Designing a minibinder for an Endozoicomonas transcriptional regulator

The target is a helix-turn-helix transcriptional regulator from Endozoicomonas, possibly just one domain of it.

Target sequence: MDNGLLFNLKSLSQWMNLSSKKEIVKNLHKLGIPFVELTNGEVVTLYSALERGFQKNAMEEAEELIRMDEVLKLTKACRASINNYVAQGSFPQKIQLGPRKVAWRKAEVLQWVEGKRDW

The site is mostly helical, with aromatic and aliphatic side chains lying among polar and charged ones. The binder is a 78-residue miniprotein.

Starting binder sequence: SLKEEFLKLVKEIVNEPENEKEKEKLAKKIAKKKSEMLKKGIKFSEEDLQIVGSILFKGAMAGKISWYFAWKVLKIAQ

Here is the predicted structure of the unmutated complex.
């Protein structure tokens, strides 16, 4: 057995860099990571649950759709600049949600920022 | 060791949030270092992967790196 399969409050505290049970549990809930609270107040989870929570949040971020307002916040660009990038074909492809509603995949916008931004 | 060099690069990429060209260079270095490890038959133990995961998790929680990019780096380590 690879001895790192089970996490408790001490190992979670070190792994998450959080000092309180309250914050550890809050973040486990926030990230959708299943855990068990024992009668002595101990918290137990599996590393595989931590990893699946990491993956889930990454995939939800990748599938998360954002509108122009959030695009402007993430890129720190103005609307005119984004419209120009879209027109030039140098920006992630927009997704039509309705006749006058467009969105982008957040992960693609973040990848564009990380890989193509000259700022 | 190659493992330690890999961990150093992971720490560097998490802590370089303001320079996207340098972050891209670090991602390439991380992939190259993993390739070196594979050629020499060096693999991360589960404990090593937990350490890599901790670094990436903390970075993502702090907003220094996206969850998607952090996950991609973690998959490179595996």

At the start, binder helix 3 lies against target W15, M16 and L31, while helix 4 follows the target helix that carries E51, F54 and A58. Helix 2 reaches target V113, E114 and R117. Every structure and binding outcome here comes from computation, not experiment.

1. What happens with F69->V in binder helix 4? The design ranks worse than the start. F69 rests against target E114, whereas the valine version cannot be placed on the target with confidence. Valine is shorter and less suited to helices, so lost reach or a less stable helix may be responsible. F69 stays.

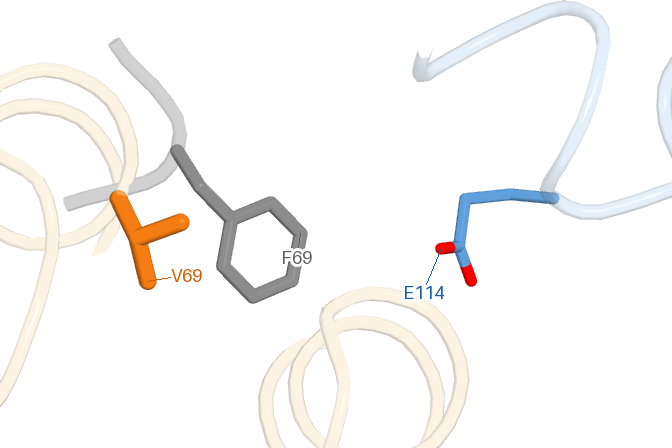
F69->V beside target E114, with the old side chain gray, the new one orange and the target blue. These views use one predicted model apiece and draw its polar contacts as dashes; the description keeps to bonds found in a majority of the models.

2. How does the binder fare with K21->N + A70->K? It is predicted to bind worse. K21 in helix 2 has no steady target contact, and A70 in helix 4 sits against target F54. No reliable arrangement emerges for the new design. A long, charged lysine may fit poorly against that ring, but the two replacements cannot be judged separately, and both are dropped.

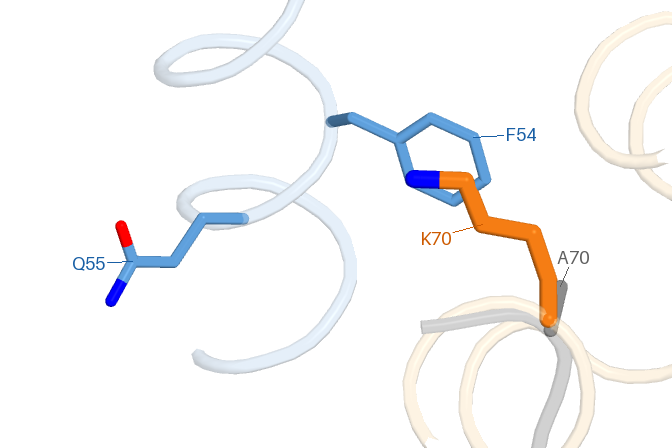
A70->K, laid onto the earlier design's pose, with target F54 and Q55.

3. What does W67->P do in helix 4? It is predicted to destabilize the complex. The tryptophan touches target L31, F54, N57, A58 and E61, with a backbone hydrogen bond to E61. With proline, the binder's placement is uncertain. Proline has neither a broad ring surface nor a backbone NH, and either loss could matter. W67 is retained.

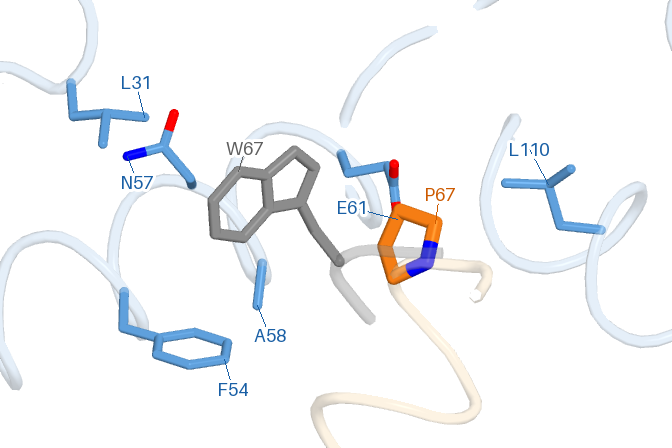
W67->P among target L31, F54, N57, A58, E61 and L110.

4. Does E18->Q, in a binder loop, make a difference? By the model, this design is less likely to bind. E18 has no steady partner in the starting complex, yet the glutamine version gives no dependable pose. Removing a negative charge may play a part, but the contacts do not explain the result. The start remains the best design so far.

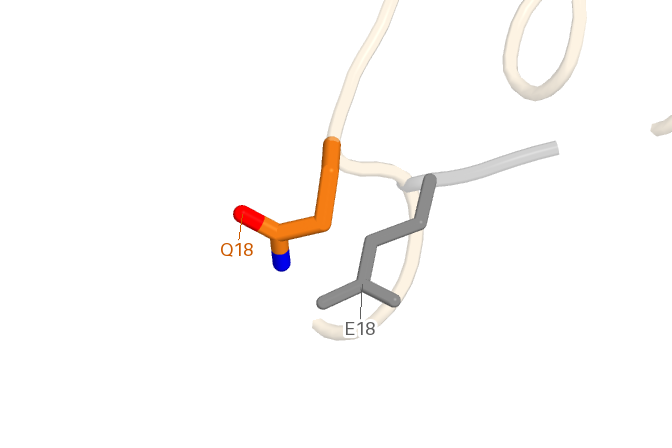
E18->Q, with no target residue close enough to be drawn.

5. What comes of G53->A in helix 3? The replacement is predicted to be harmful and is not kept. Glycine only grazes target W15 and F54, and with alanine the model cannot settle on a complex. Alanine usually favors a helix more than glycine does, so a plausible cause is lack of room for its methyl group.

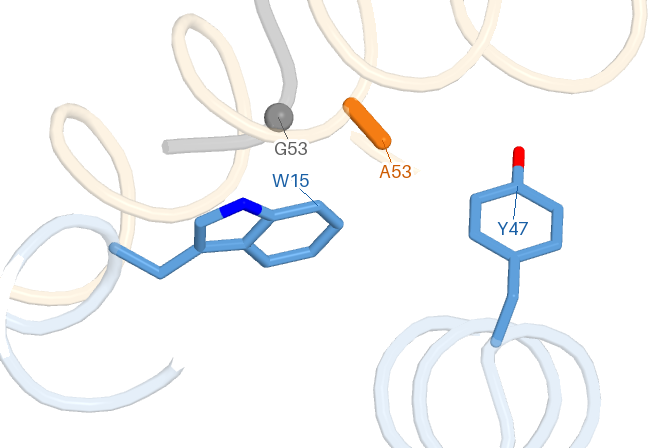
G53->A near target W15 and Y47.

6. How does E20->K + Q50->Y compare with the start? It ranks better and becomes the best design so far. In helix 2, E20 touches target V113 and E114 and forms a salt bridge with R117. Lysine keeps only the V113 contact, while binder K23 now meets E114. In helix 3, tyrosine preserves glutamine's contacts with target F7 and Y47 and the backbone hydrogen bond to W15, and adds packing against W15. This design alone cannot show which replacement helps.

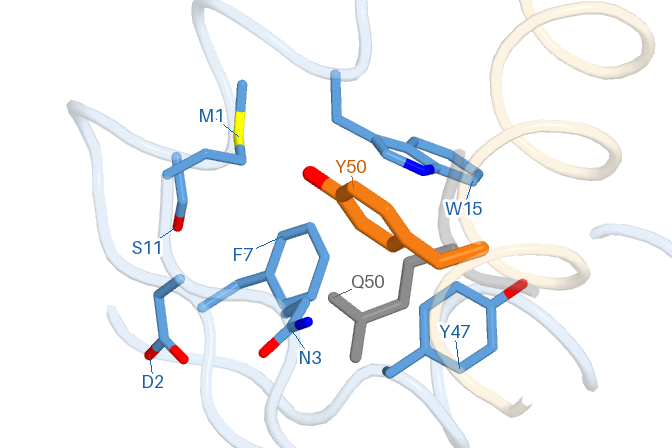
Q50->Y with nearby target residues, including F7, W15 and Y47.

7. What if Y50->Q restores the original residue? The design is predicted to bind better and is carried forward. Glutamine gives up the packing against target W15 but keeps the backbone hydrogen bond and the contacts with F7 and Y47. Binder K20 also gains target G115. Since E20->K is now the only difference from the start, it earns credit on its own, perhaps because lysine suits the neighborhood of acidic target E114. The tyrosine's extra contact appears to bring no net benefit.

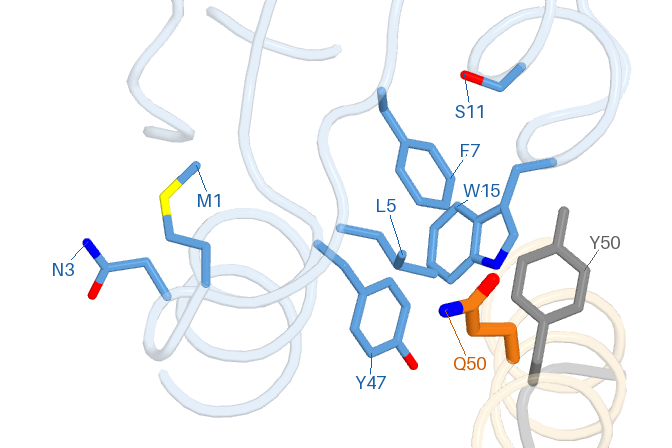
Y50->Q with surrounding target residues, including F7, S11, W15 and Y47.

8. Where does F57->L in helix 3 leave the design? It ranks far worse than the best design so far. Phenylalanine spans target W15, M16, L31 and F54, and leucine no longer reaches L31. Other contacts shift too: binder K75 gains a salt bridge with target E51, while binder Q50, K58 and Y68 lose target Y47, M16 and M59, respectively. The ring probably fills this hydrophobic patch in a way that seats both helices, and it stays.

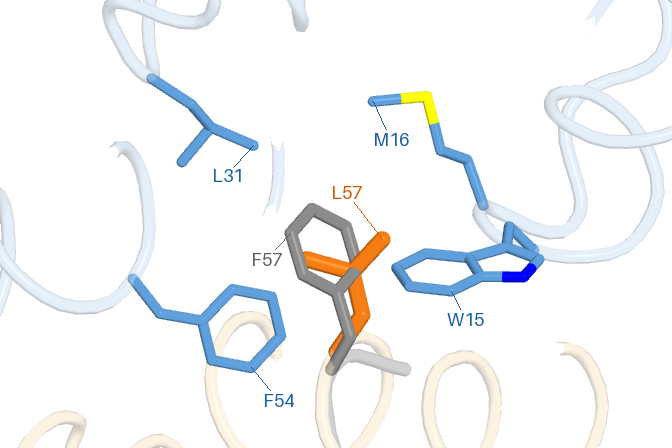
F57->L among target W15, M16, L31 and F54.

9. What is the effect of A70->V? It is predicted to destabilize the complex greatly. Alanine lies against target F54, but valine leaves the binder without a convincing position. Valine is also nonpolar, so its branched bulk or weaker helix preference is the likely trouble. A tight space would also fit the earlier result with lysine here. Alanine is kept.

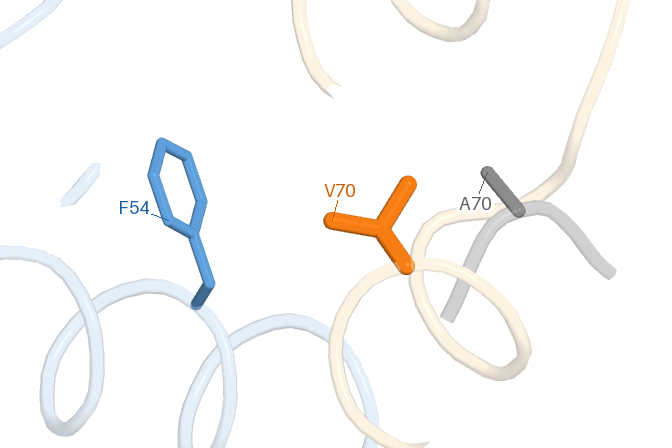
A70->V next to target F54.

10. How does W67->L + Q78->S turn out? The model makes this design much less likely to bind. W67 covers target L31, F54, N57 and A58, and the binder's terminal Q78 hydrogen-bonds to target E51. The new contacts cannot be read reliably. Losing the large ring is a reasonable suspect, given the proline result, but the shorter serine may contribute. Neither replacement is adopted.

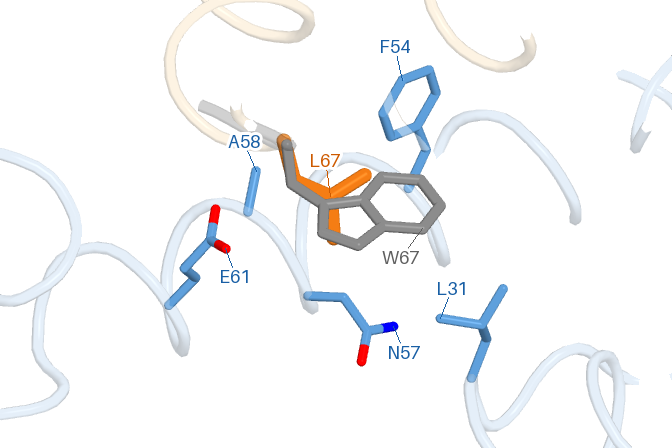
W67->L with target L31, F54, N57, A58 and E61.

11. What follows from G53->I? The design is predicted to bind far worse and is set aside. Glycine lightly brushes target W15, Y47 and F54, and isoleucine yields no trustworthy complex. As with alanine, an added side chain may keep helix 3 from approaching these rings closely.

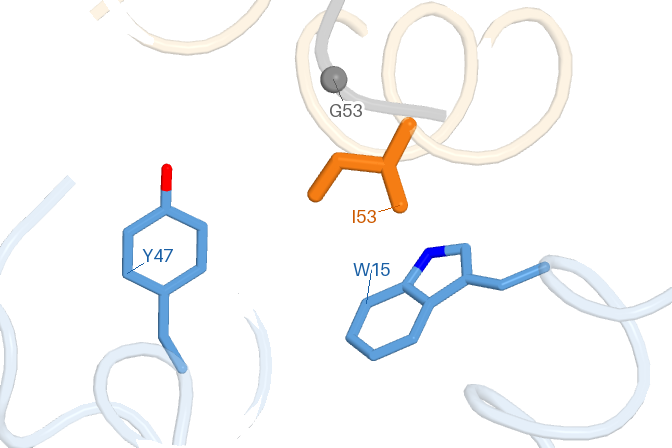
G53->I beside target W15 and Y47.

12. And S54->V, one position along? It is predicted to be very harmful. Serine lies against target W15 and hydrogen-bonds to its backbone, while the valine design has no well-defined placement. Valine lacks the hydroxyl and adds bulk, so it may both crowd the target backbone and leave it without a polar partner. S54 remains.

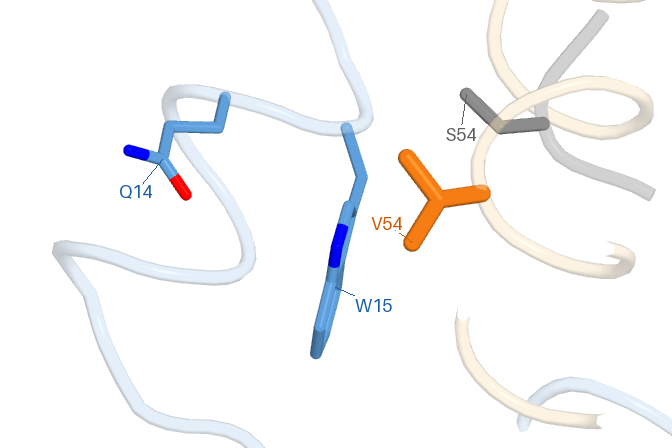
S54->V with target Q14 and W15.

13. How does the complex respond to L74->Y in helix 4? The replacement is predicted to stabilize it and is carried forward. Leucine touches only target F54. Tyrosine keeps that contact, rests against E51 and hydrogen-bonds to both Y47 and E51, although binder Q50 loses its backbone hydrogen bond to target W15. A ring tipped with a hydroxyl seems well suited to this border between nonpolar and polar surface.

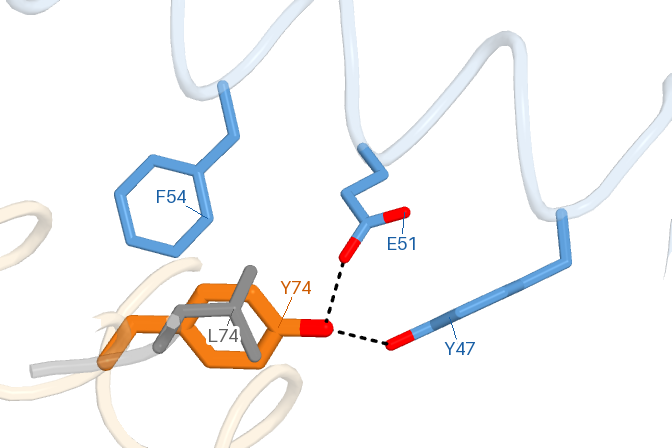
L74->Y with target Y47, E51 and F54.

14. Does E24->Q in helix 2 change the ranking? It is predicted to be harmless, ranking about the same. Glutamate skims target E114 and K116, whereas glutamine settles against G115. This peripheral position seems to care little about the charge. The best design so far keeps E24.

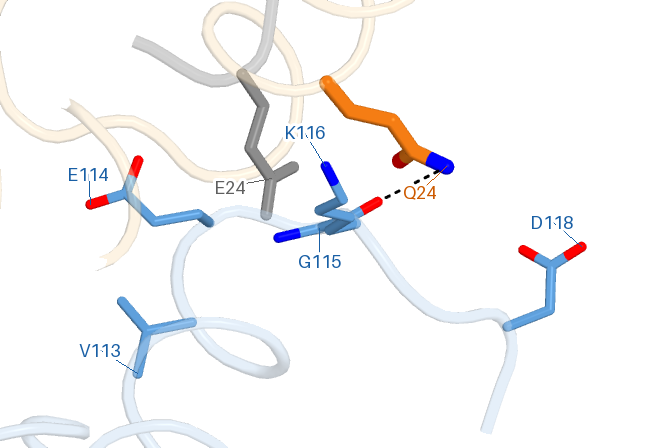
E24->Q near target V113, E114, G115, K116 and D118.

15. What about K58->V in helix 3? It is predicted to be helpful and joins the best design so far. Lysine touches target W15, M16 and N17, and valine keeps M16 and N17. Elsewhere, binder K20 gains target W112, and binder Q50 recovers its backbone hydrogen bond to W15. A compact, uncharged side chain may let the helix seat more comfortably.

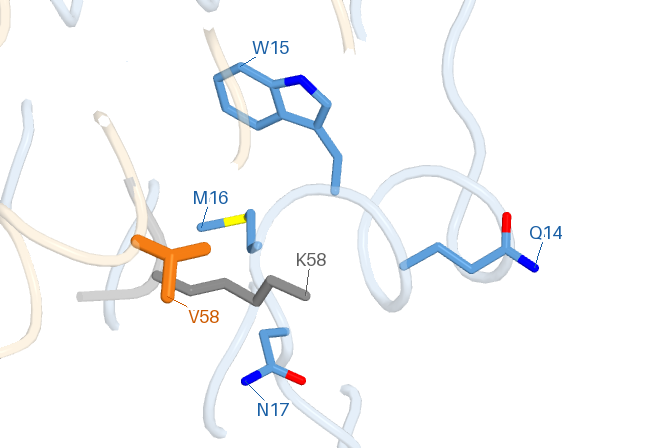
K58->V alongside target Q14, W15, M16 and N17.

16. What results from G53->Y? The design ranks far worse and is not kept. Where glycine hardly meets target W15, Y47 and F54, tyrosine presses on all of them, plus L50 and E51, and hydrogen-bonds to the backbone of those last two. However, binder K20 loses target W112, and the hydrogen bonds from binder Q50 to W15 and binder Y74 to Y47 disappear. The ring probably gains its contacts by displacing the rest of the interface, consistent with the crowding suspected for alanine and isoleucine.

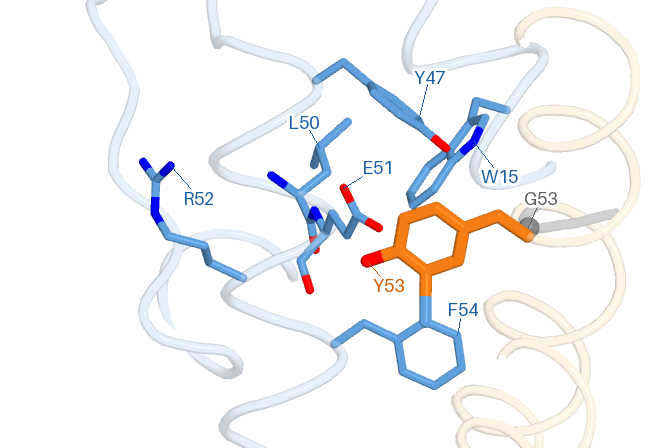
G53->Y among target W15, Y47, L50, E51, R52 and F54.

The best design overall is design 15, which carries E20->K + K58->V + L74->Y. It ranks far better than the start, and its interface is predicted with confidence.

Final binder sequence: SLKEEFLKLVKEIVNEPENKKEKEKLAKKIAKKKSEMLKKGIKFSEEDLQIVGSILFVGAMAGKISWYFAWKVYKIAQ

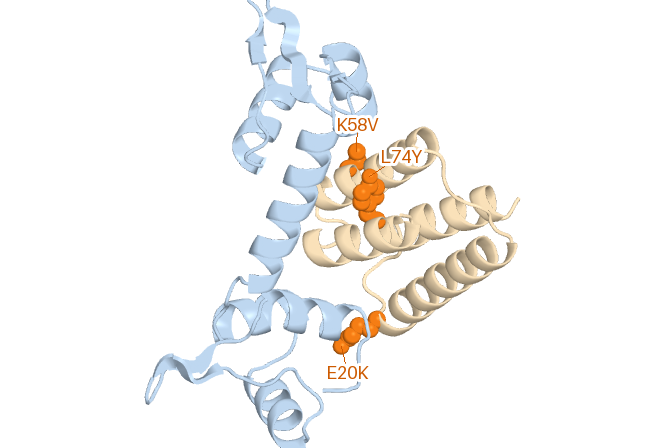
The whole final complex, with the target pale blue, the binder pale orange and the side chains that differ from the start as orange spheres.

What does this target want from a binder? The predictions favor an aromatic core on helices 3 and 4. Binder F57 covers target W15, L31 and F54, while binder W67 and W71 lie against F54 and A58, although W71 is never varied. Binder F69, against target E114, is preferred to valine. Among these rings the models favor very small residues, with glycine at binder position 53 and alanine at 70.

Around that core, they favor well-placed polar groups: binder S54 for the backbone of target W15, and binder Y74 for target Y47 and E51. Glutamine is preferred to tyrosine at binder position 50, valine to lysine at 58, and lysine to glutamate at 20, despite nearby target R117. Binder E18 also appears worth keeping, and in the final model it forms a salt bridge with target K76.

The predictions argue against shrinking the binder's aromatic anchors, putting valine in place of S54, or enlarging positions 53 and 70. Extra contacts at one position are not expected to improve binding when they come at the cost of the fit around it.